The starting design is an antibody Fv set against a cytochrome c domain-containing protein from Alphaproteobacteria, on a proline-rich surface made mostly of loops. Every structure and binding outcome here is a computed prediction, and none comes from an experiment.

Target sequence: MMRTATIALGAAFLTALAACQPGDAANTVEVDLAGGPRVVAASDIEAGRYIVATSGCNDCHTPMYARTGGAQPPEAEWLKGSPEPHTGPWGTSYGKNLRLTAAANSEDEWVELLSTGSSLPPMPWPSVRNMSDYDKRAIYRYIKSMKGDRGQPAPDPLPAGAAPVAPTD

Starting design: VH: EVQLVQSGAEVKKPGESLKISCKGSGYFDPWVYIGWVRQMPGKGLEWMGLIYPYYSLTEYSPSFQGQVTISADKSITTAYLQWSSLKASDTAMYYCARIVIYGGILDMSWGQGTLVTVSS VL: DIVMTQTPLSSPVTLGQPASISCRSSQSLLYYYGFSKLSWLQQRPGQPPRLLIYEASNRASGVPDRFSGSGAGTDFTLKISRVEAEDVGVYYCMQTRQSPNTFGGGTKVEIK

This is the structural model for those sequences.
Amino acid sequence: MMRTATIALGAAFLTALAACQPGDAANTVEVDLAGGPRVVAASDIEAGRYIVATSGCNDCHTPMYARTGGAQPPEAEWLKGSPEPHTGPWGTSYGKNLRLTAAANSEDEWVELLSTGSSLPPMPWPSVRNMSDYDKRAIYRYIKSMKGDRGQPAPDPLPAGAAPVAPTD
Amino acid sequence: EVQLVQSGAEVKKPGESLKISCKGSGYFDPWVYIGWVRQMPGKGLEWMGLIYPYYSLTEYSPSFQGQVTISADKSITTAYLQWSSLKASDTAMYYCARIVIYGGILDMSWGQGTLVTVSS
Amino acid sequence: DIVMTQTPLSSPVTLGQPASISCRSSQSLLYYYGFSKLSWLQQRPGQPPRLLIYEASNRASGVPDRFSGSGAGTDFTLKISRVEAEDVGVYYCMQTRQSPNTFGGGTKVEIK
Repeated sequence: MMRTATIALGAAFLTALAACQPGDAANTVEVDLAGGPRVVAASDIEAGRYIVATSGCNDCHTPMYARTGGAQPPEAEWLKGSPEPHTGPWGTSYGKNLRLTAAANSEDEWVELLSTGSSLPPMPWPSVRNMSDYDKRAIYRYIKSMKGDRGQPAPDPLPAGAAPVAPTD
Repeated sequence: EVQLVQSGAEVKKPGESLKISCKGSGYFDPWVYIGWVRQMPGKGLEWMGLIYPYYSLTEYSPSFQGQVTISADKSITTAYLQWSSLKASDTAMYYCARIVIYGGILDMSWGQGTLVTVSS
Repeated sequence: DIVMTQTPLSSPVTLGQPASISCRSSQSLLYYYGFSKLSWLQQRPGQPPRLLIYEASNRASGVPDRFSGSGAGTDFTLKISRVEAEDVGVYYCMQTRQSPNTFGGGTKVEIK
């Protein structure tokens, strides 16, 4: 169990910590960074959950999340798509149901989608495309691990000037 | 155009349960929610909470959290407001409102109100 | 909770004269793309509320053009250019920017 990248400080520290127990002075986990930066957690599912919770996915893909400051809904209801409209010169777009998107794609197809994707604003596609392959896969694994009903599709986008059709009896 | 029909007036005693209804048409779309509003005699409007029937998700104002239950039955396009144990201070008019959330509040329809009287 | 403060509490107005109602929010009501999640409601005596204005300045269907809304962010105004007898009632502002939705305290418009 070795410690590599950050140990320059530790080596200087080791002379100051000679009173500490030598031998196995540091327990470190080697992380392969050849694929770029990555979120490290106890599992890839936990890493994916962290990325989802910190990268704004719920703000647009989970109803009530943004307007409640993250207090609602519970995690069991995350990422099922949202009726909240995002209106601008492109018309109106909605946050897609990511559980359905993940279910419709293999992990490699998901990574390809996030690596090359482009769709309507305000989805921040430049940021999504720049996520490491590890992090894109972690998100997929988290979403695929979620239990229960995947929900229904979010509304289809509307062209500029259109409004949602009122529900009919 | 969309009509909301609320259940009739209720006269109850403290401690009794009550479930009032708000029946609409065609609100299974994802951009529609149903809100409940209290108006105490001679007072203003108070927001109680809402439900997104499509998502079966509810939201409560803090002063009503744990005091009432909001629910819906999508098969009959009906939302409900329910008390497990009424208090005299629950005497009020209760309105439901159907709100389209596209671009803010674009369309809003109100029920006729349900008068609830709680007295011993 | 976003606190909505309305002034005046009561607005007695001579028929045909203008009325102006102010609403101030404790936090900005600006939403994505620059519109404010502020509505104005009218409640005539003995009736349910009725939507007059949405997104600060848009008249709802069937609302006469003597009603107008203005403002953005935290300060909003409802104006009735010439008050008619049918305009008697209580007017509320309502924000839907942030959970929970909240109302102003209401402004009673009455004929003097």

Numbering runs sequentially along each chain and follows no antibody scheme. Binder residues are marked heavy or light, and all others belong to the target. Heavy CDR1 lies against target P155, P164 and V165, heavy CDR2 covers the patch around P63, M64 and P83, and heavy CDR3 reaches P85, A163 and P164. Light CDR1 meets target H86 and W90, while target R67 forms a salt bridge with heavy E59 and hydrogen bonds with light CDR3. Each new design is compared with its parent, the best design up to that point.

What does heavy Y52W/light Y32H do, given that the first tyrosine rests against target P63 and M64 and the second against H86? The design is predicted to bind worse, and both substitutions are dropped. It cannot be placed reliably on the target, so its contacts are unknown. Tryptophan may be too bulky or histidine may cover H86 less well, but the two effects cannot be separated.

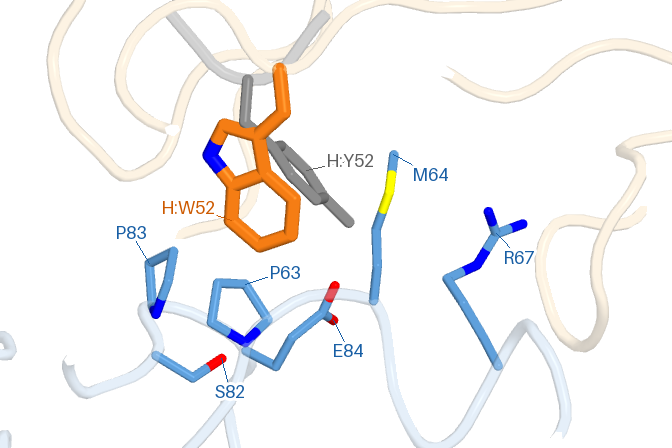
Heavy Y52W is shown near target P63, M64 and P83, with the old side chain gray, the new one orange and the target residues blue. Dashes in these pictures mark polar contacts in a single prediction; the text goes by what most predictions agree on, which may be fewer bonds.

Light Y31 only grazes target E84 and P85, so what follows from light Y31E? The modelled interaction gets weaker, and the tyrosine stays. No dependable structure emerges, though a carboxylate placed beside target E84 could plausibly repel it.

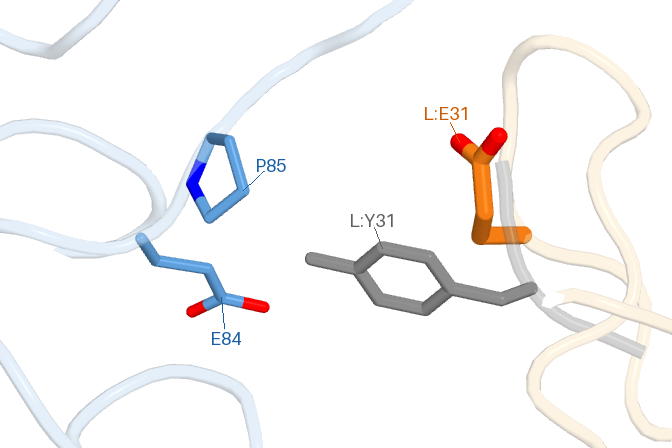
Light Y31E is shown beside target E84 and P85.

How does heavy Y102S fare, replacing a CDR3 ring that lies against target A163 and P164? It is predicted to bind worse than the parent and is set aside. Its position on the target is uncertain, but serine probably cannot supply the broad surface that an aromatic ring offers a proline.

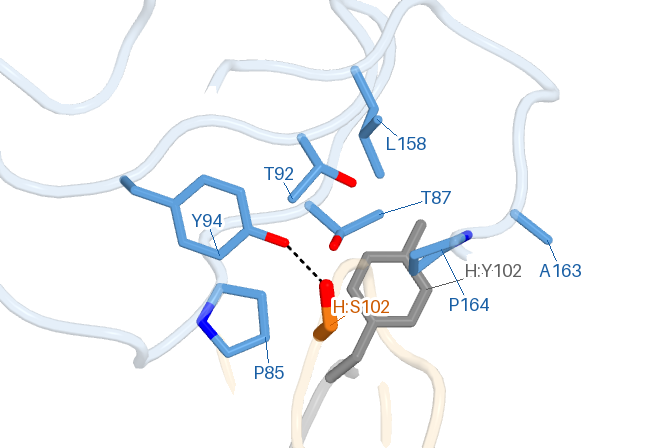
Heavy Y102S is shown among target residues including Y94, L158, A163 and P164.

What if the tyrosine against target P63 and M64 loses only its hydroxyl, through heavy Y52F? Predicted binding is worse, so the parent is kept. The hydroxyl may help a ring settle at this position, but without a trustworthy model of the complex, no contact explains the result.

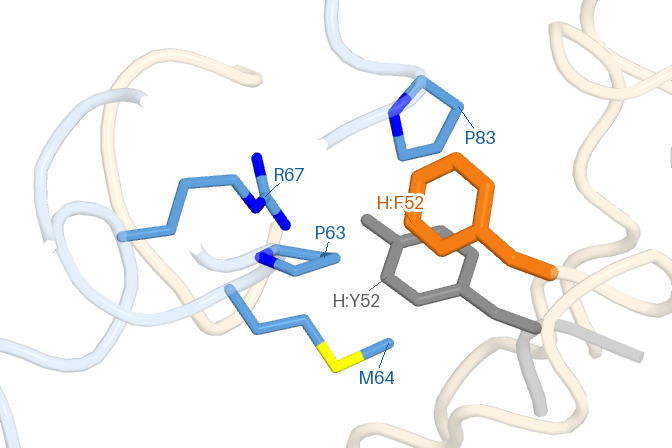
Heavy Y52F is shown with target P63, M64, R67 and P83.

What comes of heavy T58F/E59M, where the threonine brushes target M64 and the glutamate both contacts M64 and pairs with R67? The modelled interaction weakens, and neither substitution is retained. The bound arrangement is unresolved. Methionine cannot form the salt bridge, which is a likely cost, although the added phenylalanine could also be responsible.

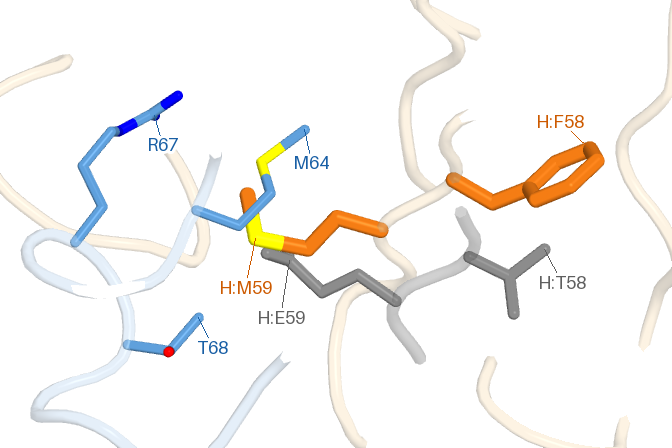
Heavy T58F/E59M is shown with target M64, R67 and T68.

Heavy I101 sits against target P85; what happens when heavy I101R puts a long, charged side chain there? This design is predicted to bind far better and becomes the parent. The arginine keeps the contact with P85 and shows no salt bridge. Elsewhere, heavy Y54 gains a hydrogen bond to target Q152, and heavy Y55 gains one to the backbone of P153 while losing contact with G81. A flexible polar side chain in place of the branched isoleucine may let the whole interface settle differently.

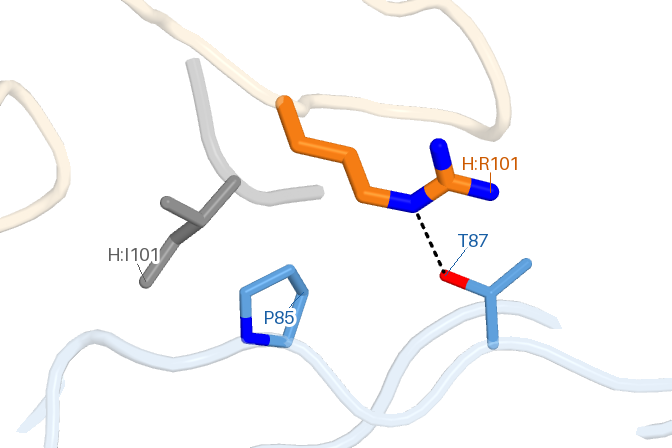
Heavy I101R is shown near target P85 and T87, with the old binder laid onto the new pose.

How does this parent respond to heavy L50A/I105P, when the leucine skims target M64 and R67 and the isoleucine leans on P164? The modelled interaction gets much weaker, and the pair is discarded. There is no reliable placement to inspect. Proline could distort heavy CDR3 and alanine could leave a gap beside heavy CDR2, so either might account for the loss.

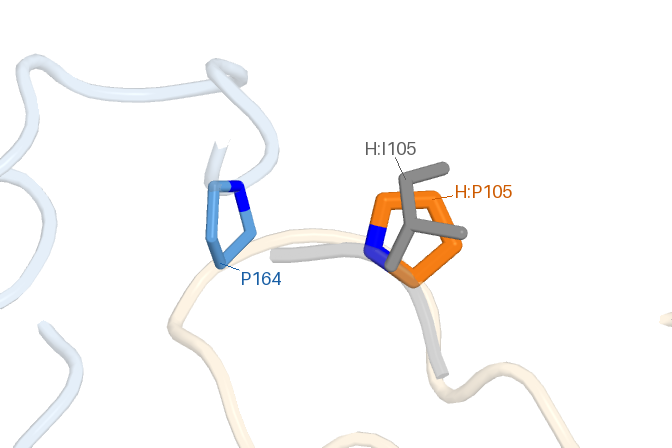
Heavy I105P is shown beside target P164.

Heavy G103 makes only glancing contact with target T92 and L158, so what does adding a side chain through heavy G103I do? The design is predicted to bind far worse, and glycine remains. Its contacts cannot be assigned with confidence. The loop may need glycine's backbone freedom, or there may be no room for a branched side chain.

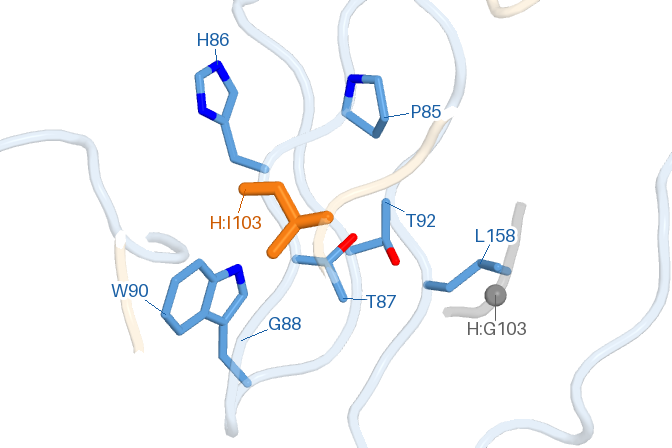
Heavy G103I is laid onto the earlier design's pose, near target T87, W90, T92 and L158.

In the current parent, heavy Y52 rests against target P83; what is the effect of heavy Y52L? The modelled interaction gets stronger, and leucine is carried forward alongside heavy R101. It contacts both P63 and P83. Heavy L57 also gains contact with target E77, heavy R101 forms a salt bridge with E84, and the backbone of heavy G103 hydrogen-bonds to Y94, while the bonds from heavy Y54 and Y55 to Q152 and P153 disappear. Since phenylalanine does not help in the earlier parent, the benefit probably comes from leucine's compact, nonaromatic shape more than from losing the hydroxyl.

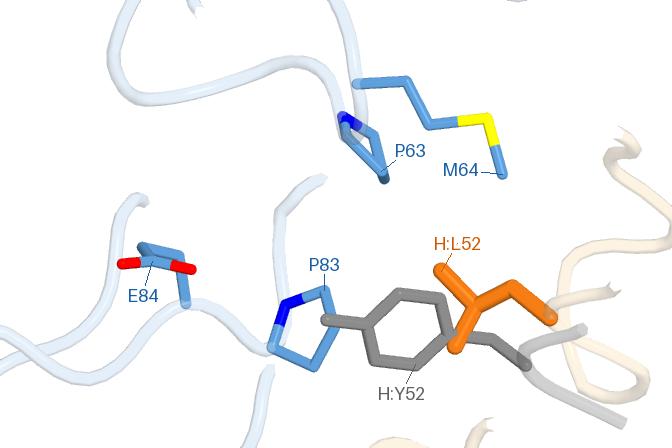
Heavy Y52L is shown with target P63, M64, P83 and E84.

What happens if heavy L52V shortens the side chain that now spans target P63 and P83? Predicted binding gets worse, so leucine stays. Valine loses P63 and only brushes M64 and P83. It seems too short for a space that leucine fills.

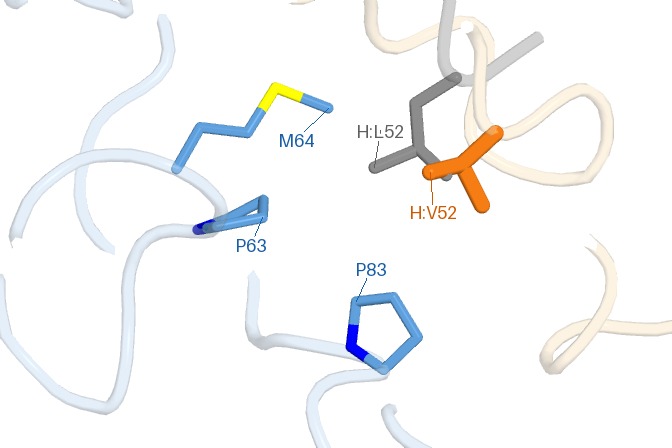
Heavy L52V is shown with target P63, M64 and P83.

Light K37 forms a salt bridge with target E84; how does light K37R compare? The modelled interaction is about the same, and the parent keeps its lysine. Arginine makes the same bridge, suggesting that either positive group can serve.

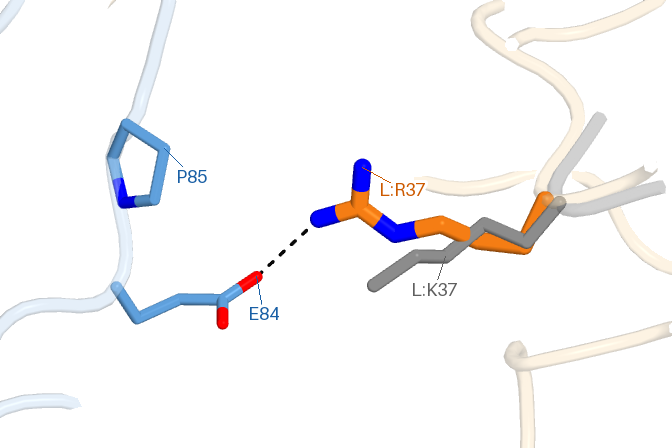
Light K37R is shown beside target E84 and P85.

What about heavy Y54F/light S99I, where the tyrosine lies against target Q152, and the serine contacts R67 and T68 and shares a backbone-to-backbone hydrogen bond with R67? The pair is predicted to bind far worse and is not kept. No credible bound structure results. Isoleucine might crowd the close approach to R67, or the tyrosine hydroxyl might matter, but neither substitution is tested alone.

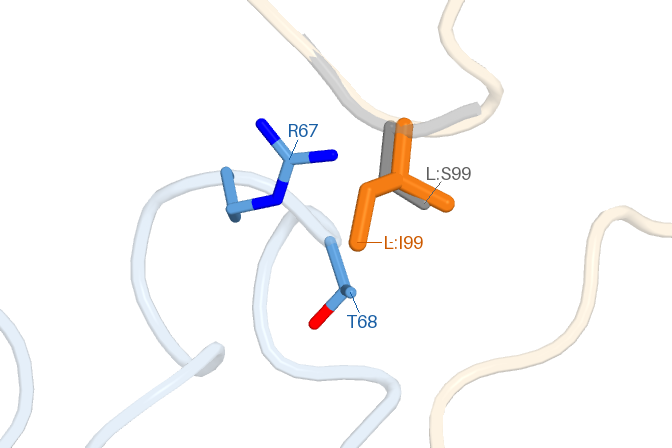
Light S99I is laid onto the earlier design's pose, beside target R67 and T68.

What does light Y33N do to a design in which that tyrosine rests against target W90? Predicted binding hardly changes, and the parent stands. Asparagine gives up W90 and just reaches T87, while neighbouring light Y32 gains a hydrogen bond to target H86. Either the new bond offsets the loss, or the aromatic contact contributes little.

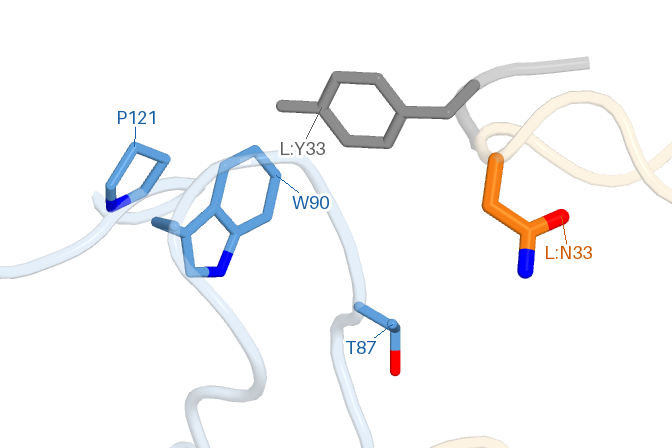
Light Y33N is shown with target T87, W90 and P121.

Heavy R101 now pairs with target E84 and lies against P85, so what follows when heavy R101E reverses its charge? The design is predicted to bind about as well as the parent, which keeps arginine. Glutamate holds the P85 contact despite sitting near the like charge of E84, and heavy Y55 regains contact with target G81. The salt bridge therefore appears dispensable. What arginine and glutamate share, a flexible stem with a polar end, may matter more than the sign of the charge.

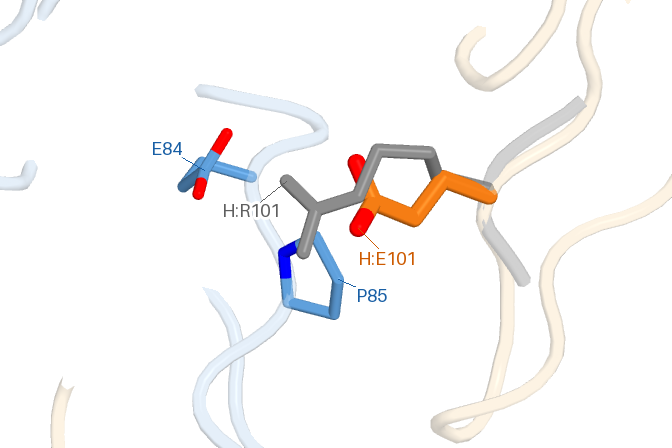
Heavy R101E is shown beside target E84 and P85.

How does heavy Y55F/light T96S fare, when the tyrosine contacts target P63 and P83 and the threonine makes a backbone hydrogen bond to R67? The modelled interaction strengthens, and both substitutions pass into the new parent. Phenylalanine contacts target G81 and S82 as well as both prolines, and serine preserves the bond to R67. Heavy P30 gains contact with target P155, heavy E59 lies against R67, and heavy Y54 hydrogen-bonds to the backbone of P153. A better-seated ring is a plausible reason, though the credit cannot be divided between the substitutions.

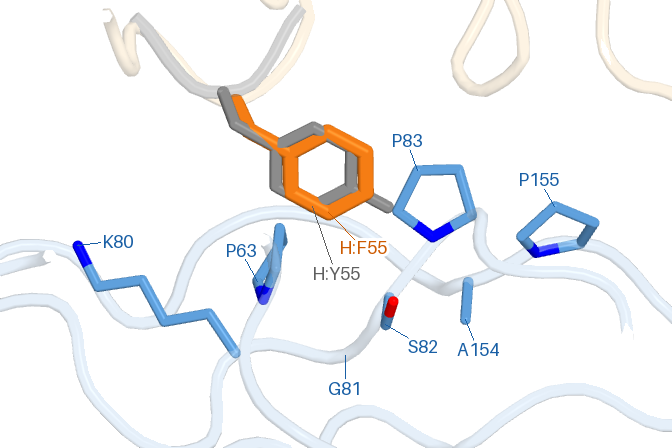
Heavy Y55F is shown among target residues including P63, G81, S82 and P83.

What results from heavy Y54D/light R97W, given that the tyrosine lies against target Q152 and bonds to the P153 backbone, while the arginine only skirts target R67? This design is predicted to bind far worse, and the parent is unchanged. Aspartate hydrogen-bonds to Q152 but loses the bond to P153, and tryptophan still makes scant contact with R67. Heavy P30 shifts from target P155 to Q152, heavy W31 trades P167 for P83, heavy Y33 also meets P83, and heavy F55 loses G81. These shifts suggest that removing the ring unsettles the heavy chain's fit, although the tryptophan may contribute.

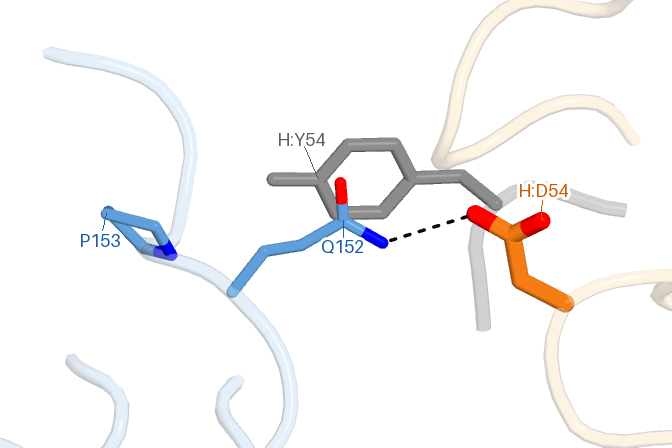
Heavy Y54D is shown beside target Q152 and P153.

With heavy F55 and light S96 in place, what does light K37R do to the lysine's salt bridge with target E84 and to the design as a whole? The modelled interaction again stays about level, and lysine is retained. Arginine preserves the bridge, while heavy E59 loses its packing against target R67. The two positive side chains appear interchangeable in both parents.

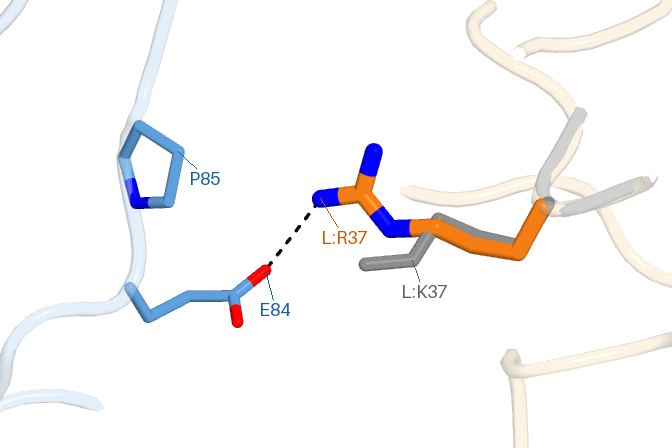
Light K37R is shown with target E84 and P85.

The best design overall carries heavy Y52L/Y55F/I101R and light T96S. It is predicted to bind far better than the starting design, and its interface is modelled with moderate confidence.

Final design: VH: EVQLVQSGAEVKKPGESLKISCKGSGYFDPWVYIGWVRQMPGKGLEWMGLILPYFSLTEYSPSFQGQVTISADKSITTAYLQWSSLKASDTAMYYCARIVRYGGILDMSWGQGTLVTVSS VL: DIVMTQTPLSSPVTLGQPASISCRSSQSLLYYYGFSKLSWLQQRPGQPPRLLIYEASNRASGVPDRFSGSGAGTDFTLKISRVEAEDVGVYYCMQSRQSPNTFGGGTKVEIK

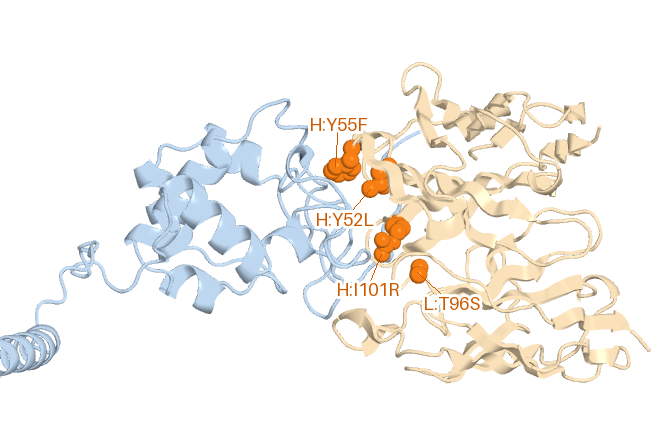
The whole final complex is shown with the target pale blue, the binder pale orange and the side chains that differ from the start as orange spheres.

Against this target, the predictions favor well-fitted nonpolar side chains over the exposed prolines. Around target P63, M64 and P83, that means leucine at heavy 52 in preference to a ring or the shorter valine, with heavy L57 and F55 alongside, the latter supported only in combination with light S96. They also favor keeping tyrosine at heavy 54 by target Q152 and P153, and at heavy 102 along P164 to P167, a stretch that heavy W31 and I105 also contact. Heavy 101 suits a flexible polar side chain of either charge against target P85, and heavy 103 is best left as glycine.

At the charged sites, the favored designs surround target R67 with heavy E59 and light S96, S99 and N101, and meet target E84 with light Y31 and either lysine or arginine at light 37. The ring at light 33 appears optional. The predictions argue against glutamate at light 31, serine at heavy 102 and bulk at heavy 103. On the less certain evidence of paired substitutions, they also discourage removing the charge at heavy 59, replacing heavy Y54, enlarging light S99 and putting proline at heavy 105.